The target is the Rapamycin-insensitive companion of mTOR domain-containing protein from Allomyces macrogynus.

Target sequence: MNRLIGKEIDSSAPYFIALQSETKRLLGANMGLRIRACTEIGHIVYHGGELVQTVLSNDPRVIDQFLSIVRAEKPHPLPLQVAAIRALSVIVRAGPIIQEMLEARGLMDILLATLKHPDEEMRVYTCHTLLFFLIKSIDKYAPSLYTAEVQGQLRRAALDDWTFFQYNDAEELMKLLEIPYDPYLVSGCIQSAKGKQDRGMSVSSQGSGGFDDD

Starting binder sequence: RREYIQGIGQRLLDEQIPPLREILNLFERRMAGMTPEQRKEMRKQMRKFLKRKRKEFRRRLRDFFGDGSDELEEEFDEMFDDLLEDFDLDDD

Predicted complex (target, then binder):
């Protein structure tokens, strides 16, 4: 943030420098740095504007890496997988250049496969990503979403532990898609009382603080 | 369905202001060590930065919600005007 003082207030140049550094870390060998780079890149893309999005569209290695990690055709440590899907959940909200890029690379198929992931946190962030991806694309994907398999997966995910999140996005997806469900089965906790913690949905810099870690 | 999409839009609005406020707080702290001339120039740059961010986020709302974005854009403009006032960056 201090580097935004003066001549760079109006530009994405600090985001480009940070993106170059975090891309190197993501593509490197150190697992801890890779995990942190996922979160930092999510922040950089969300706040970096169209110029950062255009850089990624011209050099898609980062996006390809996130999708590869989440797809998990090769084994990846779970903390890295979670960091990657969390980063995608932030990035999908950045704008249309990134959404088109993710869509062209098969994001919907990846999310549908990940919706049945055995890890609860993977399912939570898949629901976050899917919700924001569908805002513009619901009509295109509604036929593939309105199946017994997807409905069952969303009902299962709605029963995950959402107490540290402001919203149960599996439930929000069922509302958005008009999927019938039993709200009493979802009522494992009073979500208005406990769902106000903004732990996994925030695009704030405080969690990882990439370009703002000074 | 439209009501739920509108609620998702409000979540995007609520995400935007805290990061901008943090950036503006950093600029104000840096201005404490500046001359009056430097502070005046910094405030001009802060206004340009915020004008650009306002335009970019309004475009994001239109891109996500299409023609239904009018109410969200108006709400964002109000939140943004409050931010400008908090930092004495009102358009004069």
């Amino acid at each position: 943030m201090n580097r935004l003082i003066g001549k760079e207030i109006d530009s994405s140049a600090p985001y480009f420098i940070a993106l170059q550094s975090e891309t190197k870390r993501l593509l490197g060998a150190n697992m801890g740095l890779r995990i942190r780079a996922c979160t930092e890149i999510g922040h950089i893309v969300y706040h970096g504007g169209e110029l950062v999005q255009t850089v990624l569209s011209n050099d898609p290695r980062v996006i390809d890496q996130f999708l590869s990690i989440v797809r998990a055709e090769k084994p990846h440590p779970l903390p890295l997988q979670v960091a990657a899907i969390r980063a995608l959940s932030v990035i999908v909200r950045a704008g249309p250049i990134i959404q088109e890029m993710l869509e062209a690379r098969g994001l919907m198929d990846i999310l549908l496969a990940t919706l049945k992931h055995p890890d609860e946190e993977m399912r939570v962030y898949t629901c976050h990503t899917l919700l924001f991806f569908l805002i513009k694309s619901i009509d295109k994907y509604a036929p593939s979403l309105y199946t017994a398999e997807v409905q069952g997966q969303l009902r299962r995910a709605a029963l995950d532990d959402w107490t540290f999140f402001q919203y149960n996005d599996a439930e929000e997806l069922m509302k958005l898609l008009e999927i019938p469900y039993d709200p009493y089965l979802v009522s494992g906790c009073i979500q208005s009382a406990k769902g106000k913690q903004d732990r996994g949905m925030s695009v704030s810099s405080q969690g990882s603080g990439g370009f703002d870690d000074d | 369905r439209r009501e739920y999409i509108q609620g998702i839009g409000q979540r995007l609005l609520d995400e935007q202001i805290p990061p901008l406020r943090e950036i503006l707080n950093l600029f104000e702290r840096r201005m404490a060590g500046m001359t009056p001339e430097q502070r005046k120039e910094m405030r001009k740059q802060m206004r340009k930065f915020l004008k650009r961010k306002r335009k970019e986020f309004r475009r994001r709302l239109r891109d996500f919600f299409g023609d239904g974005s009018d109410e969200l854009e108006e709400e964002f403009d109000e939140m943004f005007d409050d931010l400008l006032e908090d930092f004495d960056l009102d358009d004069d």

All structures and binding outcomes here were estimated by computation, and none has been measured.

The first step combined E22I, L26I and F49L in the binder, and it was predicted to be damaging. In the starting design, F49 in helix 2 had rested against the target's I9. In helix 1, L26 had only grazed the target's N2, and E22 had no lasting contact. The variant could not be placed reliably on the target. Shrinking the aromatic ring at 49 may have cost some packing, but the three effects could not be separated.

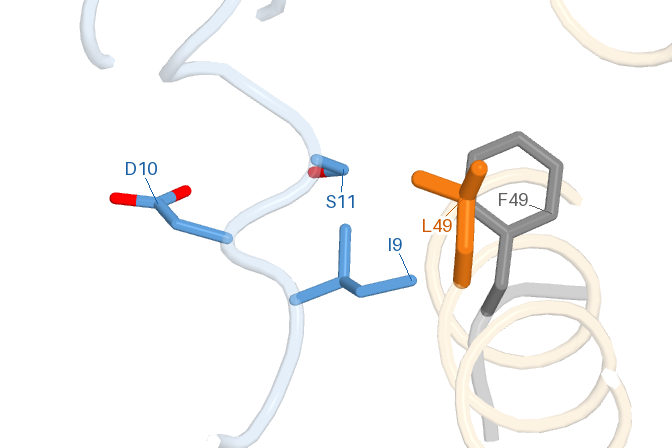
F49L beside the target's I9, D10 and S11, with the old side chain in gray, the new one in orange and target residues in blue. The close-ups each come from a single predicted structure, whose polar contacts are dashed; only those that persist from model to model count as bonds in the text.

R11P with L26F also gave a poorer predicted binder than the start, with no dependable pose. The binder's R11, in helix 1, had lain along the target's F132 and Y167 and formed a salt bridge with D169. Proline offers neither that reach nor that charge, and it tends to disrupt helices, so it seemed a likelier cause than the change at the peripheral L26.

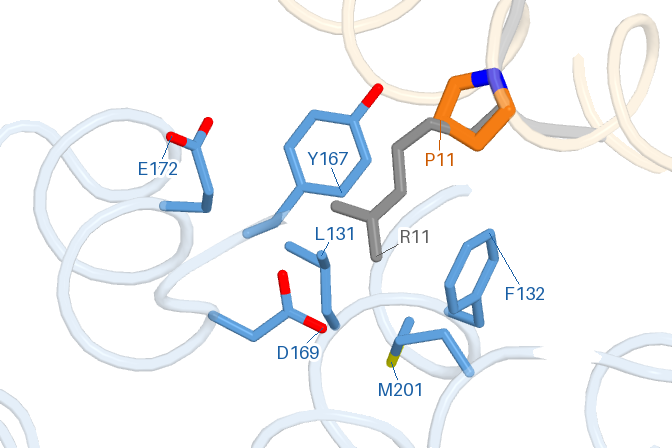
R11P near the target's F132, Y167 and D169, with the variant overlaid on the earlier pose.

Pairing R11H with D63I was predicted to be damaging, and the binding mode was again uncertain. Histidine is shorter than arginine and mostly neutral, so it was probably a weak partner for the target's D169. Meanwhile, isoleucine replaced a helix 2 residue that had touched the target's P96 and made a backbone hydrogen bond to K136. Either substitution could have contributed.

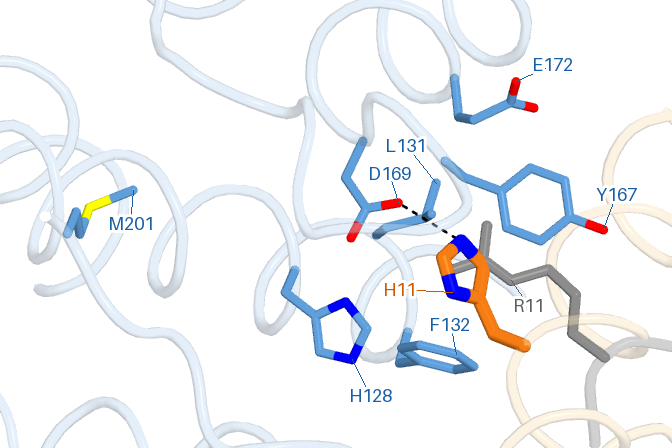
R11H with the target's F132, Y167 and D169.

R11E, made alone, produced a poorer predicted binder that had no trustworthy placement. It put a negative charge where arginine had paired with the target's D169. Together with the proline and histidine variants, this suggested that the site favored a long, positive side chain able to lie across the target's aromatic rings and reach the acid.

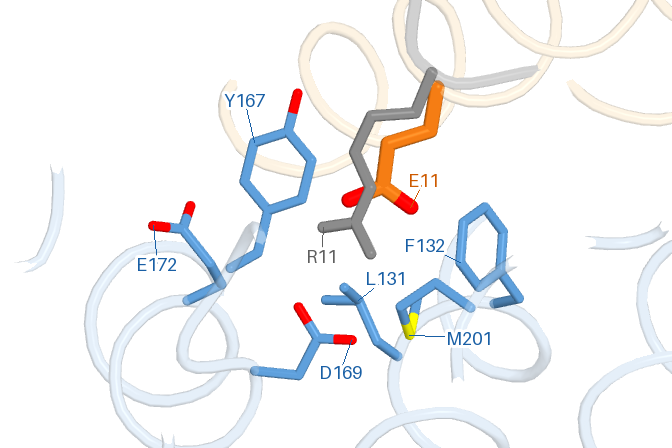
R11E superimposed on the earlier pose, near the target's F132, Y167 and D169.

The next step, E15K with M42I, was predicted to be damaging. The binder's E15 in helix 1 had hydrogen-bonded to the target's Y46 and formed a salt bridge with R93, whereas M42 in helix 2 had only brushed the target's I9. No convincing complex emerged. Repulsion between the new lysine and R93 was a plausible cause, although it was not tested separately.

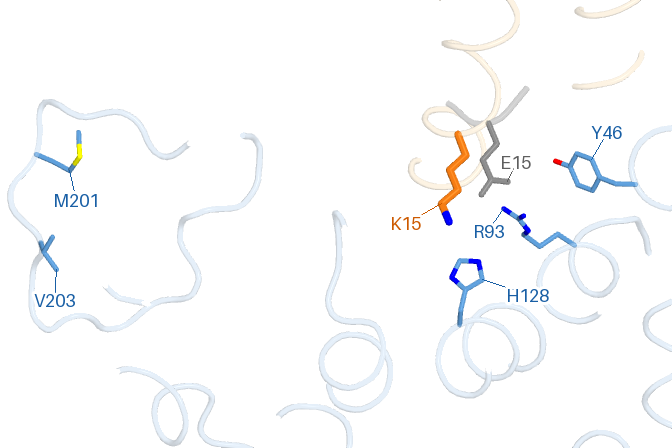
E15K next to the target's Y46 and R93.

I8L gave a better predicted binder and became the working design. Isoleucine at this helix 1 position had sat against the target's L131, F132 and I135, and leucine retained only L131 and I135, so the contacts did not explain the gain. Leucine branches farther from the backbone and generally suits helices better, which may have eased the fit against this hydrophobic patch.

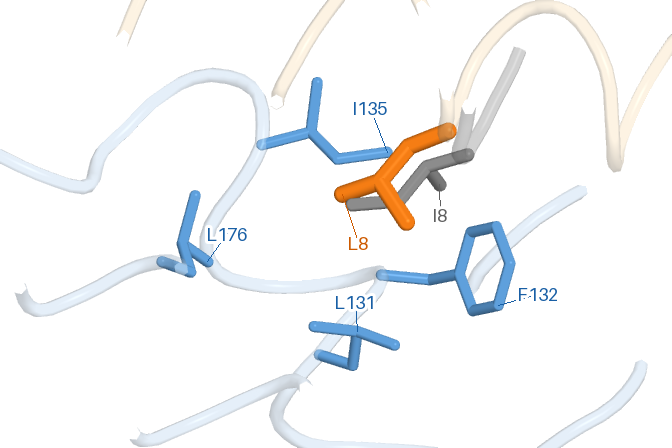
I8L among the target's L131, F132, I135 and L176.

On that background, E22Y with F64L was predicted to be severely damaging, leaving the pose unresolved. The binder's E22 had no regular partner, but F64 in helix 2 had nestled among the target's R93, Q99 and I135. A flat ring can cover the long side chains of arginine and glutamine in a way leucine cannot, making F64L the stronger suspect.

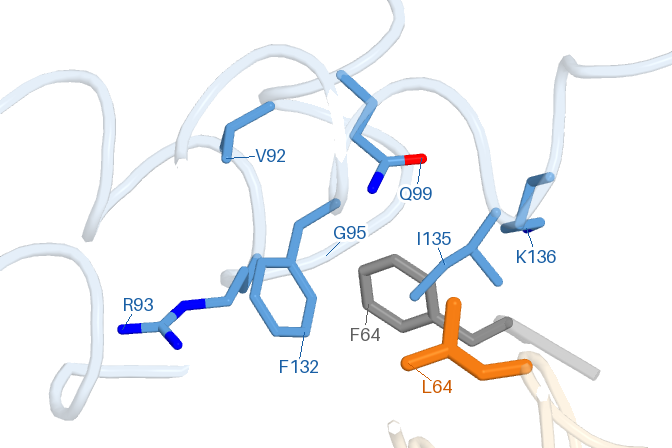
F64L surrounded by the target's R93, Q99, I135 and K136.

L8A with F57M made a much poorer predicted binder, and its position on the target was unclear. Alanine was probably too small to fill the space that the binder's L8 had occupied against the target's L131 and I135. F57 in helix 2 had only skimmed the target's Y46, though it might also have supported the binder's own fold.

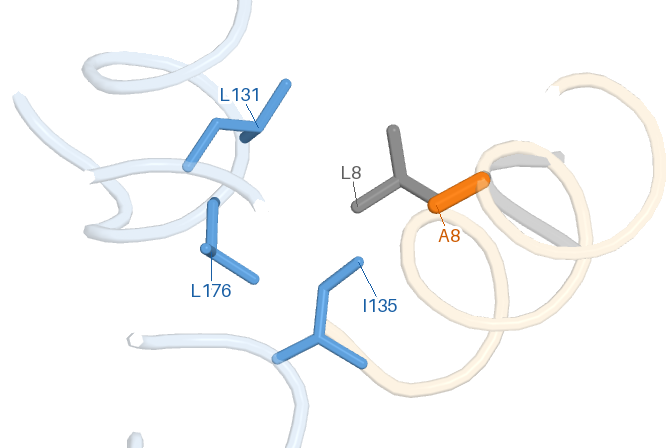
L8A facing the target's L131, I135 and L176.

Together, R1M, K53R and D63Y were predicted to be advantageous, and all three entered the working design. In the binder's N-terminal loop, methionine gave up arginine's salt bridges to the target's D139 and E178 and lay against L176 and E178 instead. In helix 2, R53 kept lysine's hydrogen bond to the backbone of the target's H47 and added further hydrogen bonding and packing with that residue.

The binder's D63 had been close to the like-charged target residue E50. Tyrosine removed that repulsion, spread over the target's G95, P96, Q99 and K136, and hydrogen-bonded to Q99 while preserving the backbone bond to K136. Elsewhere, the binder's I23 reached the target's M1. The tyrosine offered an appealing explanation, but the credit belonged to the set.

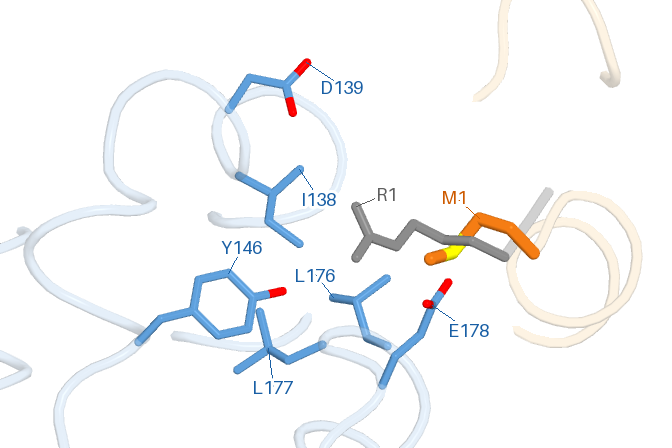
R1M near the target's D139, L176 and E178.

F27M was predicted to be tolerated, with no clear gain, so it was not kept. Phenylalanine in helix 1 had covered the target's I5 and I9. Methionine held only I9, and the contact between the binder's I23 and the target's M1 disappeared. These contacts near the target's N-terminus apparently contributed little.

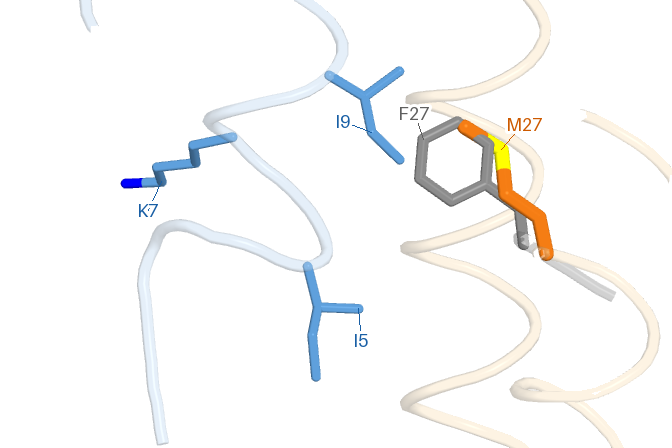
F27M alongside the target's I5 and I9.

For E56I with R60D, both in helix 2, the prediction was a much poorer binder. R60 had lain against the target's Y46 and A94, hydrogen-bonding to the Y46 side chain and the backbones of Y46, R93 and A94. Aspartate made only glancing contact in this region. I56 settled against the target's G49, but the binder's F27 and F49 both lost the target's I9. Aspartate probably suited the site poorly because backbone carbonyls need hydrogen-bond donors, although I56 could have shared the blame.

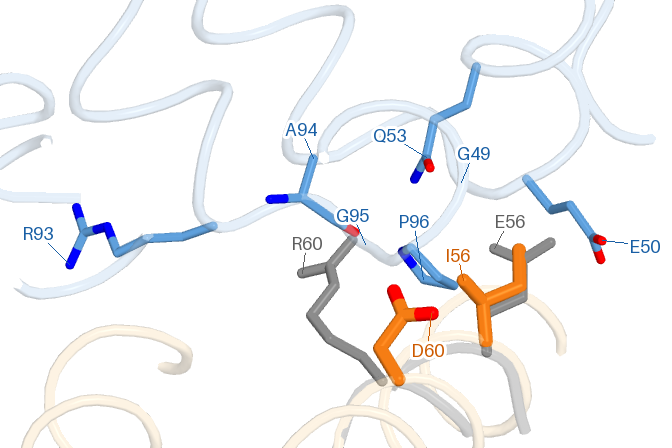
R60D and E56I by the target's G49, E50, R93, A94 and P96.

The helix 2 trio K48N, R52L and E56Q left predicted binding about the same, and the working design stood. N48 lost lysine's salt bridge to the target's D10, and L52 lost arginine's hydrogen bond to the target's S12. Q56 leaned on the target's G49, which glutamate had scarcely reached. Either the lost polar contacts were worth little, as exposed ones often are, or the changes offset each other.

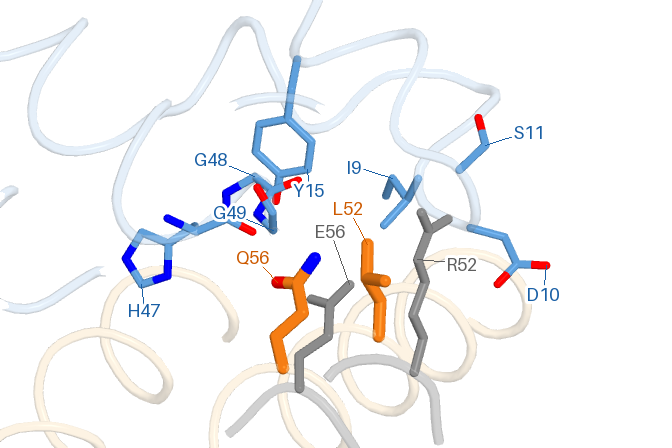
E56Q and R52L near the target's D10, S11, H47 and G49.

I23L with R59K was predicted to be tolerated and was not carried forward. Leucine in helix 1 let go of the target's M1, while lysine in helix 2 preserved the salt bridge to the target's E50. Conserving the positive charge seemed sufficient there.

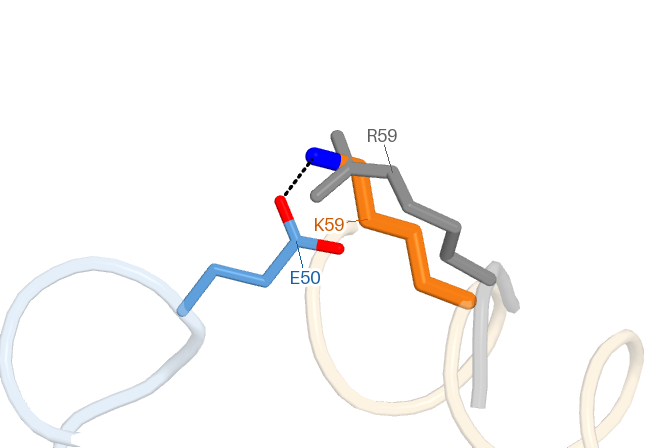
R59K opposite the target's E50.

P19S and E22P, which together shifted a proline along helix 1, gave a better predicted binder and joined the working design. P19 had hardly met the target's H47, whereas S19 touched F211 in the target's C-terminal tail. Position 22 had no stable target contact before or after. Farther away, the binder's F49 gained the target's Y15, F57 gained Y46, and F64 gained K136. Moving the proline may have altered the helix bend and seated helix 2 better, but neither substitution was isolated.

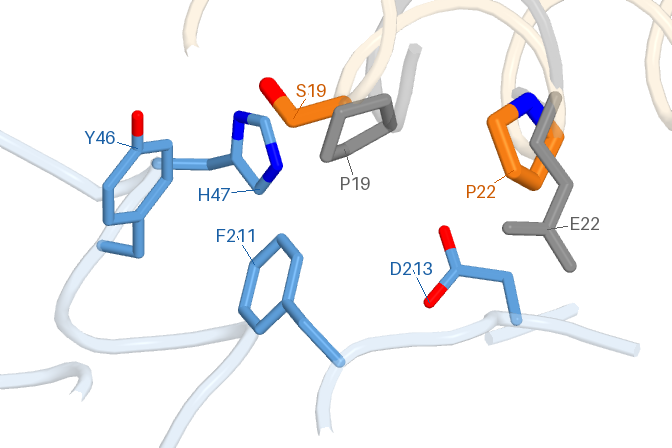
P19S and E22P near the target's Y46, H47 and F211, with the old binder overlaid on the new pose.

Q16R was predicted to be strongly damaging. Glutamine in helix 1 had made only light contact with the target's Y46, and arginine formed a new hydrogen bond to H47. However, the pose shifted: the binder's F57 and R60 lost their packing against Y46, and R53 lost its packing against H47. Gains elsewhere, including the binder's M42 against the target's I5, did not compensate. The longer, charged side chain probably crowded a region that helix 2 also used.

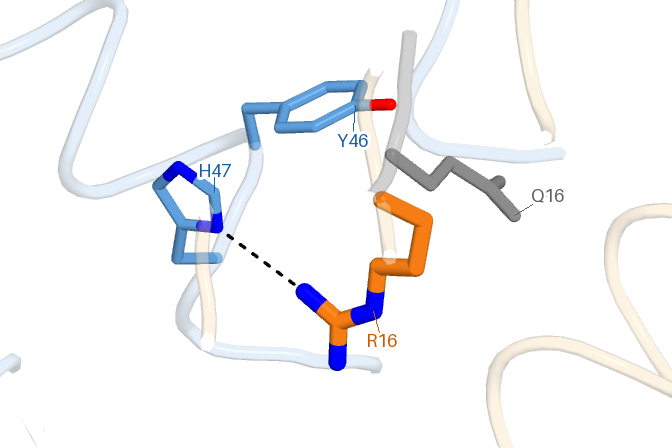
Q16R beside the target's Y46 and H47.

Combining E15D, L20M and F27Y in helix 1 yielded a poorer predicted binder. D15 kept the salt bridge to the target's R93 but no longer lay against Y46. M20 lost the target's H47, and Y27 lost its I5 and I9. Although the binder's Q16 gained a hold on Y46, F57 slipped off it and R60 lost its bond to the R93 backbone. The accumulated loss of packing may have mattered more than any one substitution.

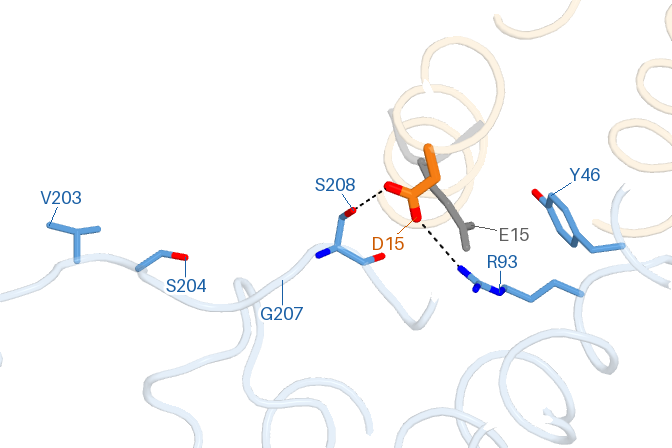
E15D with the target's Y46 and R93.

F49Y with R60T was predicted to be advantageous, and both were retained. Tyrosine stayed against the target's Y15, left I9 and added a hydrogen bond to the H47 backbone, something phenylalanine's side chain could not provide. Threonine gave up arginine's network around the target's Y46 and R93, instead bonding to the A94 backbone and sitting against G95.

The pose shifted, with the binder's Q16 now hydrogen-bonding to the target's Y46 and R52 to the target's S12, while E15 lost its packing on Y46 and R53 left H47. Arginine was therefore not essential at 60. Unlike aspartate, threonine is neutral and can donate a hydrogen bond, which may have suited this stretch of backbone, though the gain could also have come from Y49.

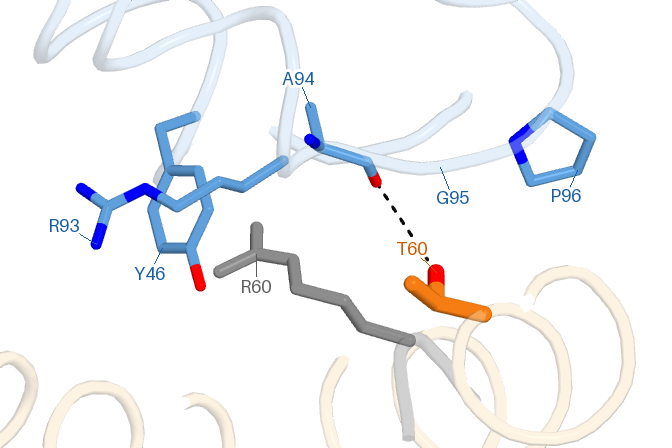
R60T near the target's Y46, R93, A94 and G95.

Made alone, R59K had no appreciable effect on predicted binding, so arginine stayed. Lysine maintained the salt bridge to the target's E50 and also lay against that residue, again suggesting that either positive side chain served.

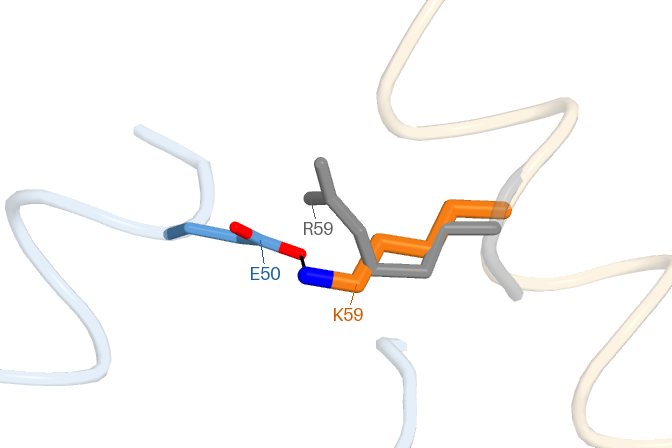
R59K and the target's E50.

The best design overall carried R1M, I8L, P19S, E22P, F49Y, K53R, R60T and D63Y. It was a far better predicted binder than the start, and its interface was modelled with confidence.

Final binder sequence: MREYIQGLGQRLLDEQIPSLRPILNLFERRMAGMTPEQRKEMRKQMRKYLKRRRKEFRRTLRYFFGDGSDELEEEFDEMFDDLLEDFDLDDD

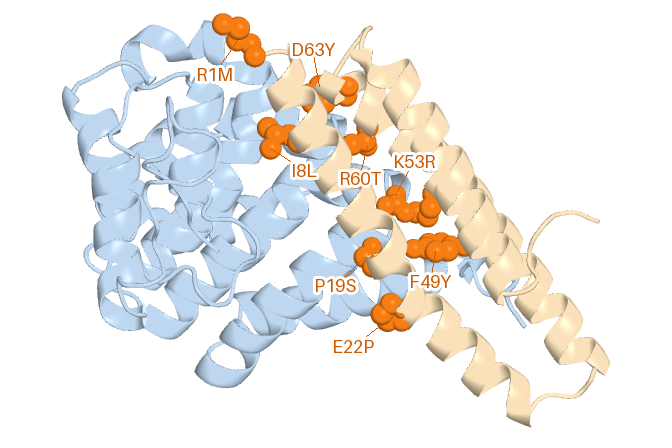
The whole final complex, with the target in pale blue, the binder in pale orange and side chains that differ from the start as orange spheres.

For this target, the predictions favored hydrophobic coverage of L131, F132 and I135, flanked by matched charges. In binder helix 1, that meant leucine at 8, arginine at 11 for the target's D169, glutamate at 15 for its R93, and neutral glutamine at 16 beside its Y46. The binder's L12 and F65 also covered the hydrophobic patch, and Y4 met the target's E172, K175 and L176, but these were never varied.

In helix 2, the predictions favored aromatic rings at 49 against the target's Y15 and at 63 and 64 around its Q99, along with a hydrogen-bond donor at 60 and either positive residue at 59 for its E50. Support for 15, 49, 60, 63 and 64 came only from combined substitutions, as did that for moving the proline from 19 to 22. The clearest things to avoid were an acid at binder position 11 and arginine at 16. Less certainly, the predictions also disfavored lysine at 15, aspartate at 60 and smaller side chains at 8 or 64.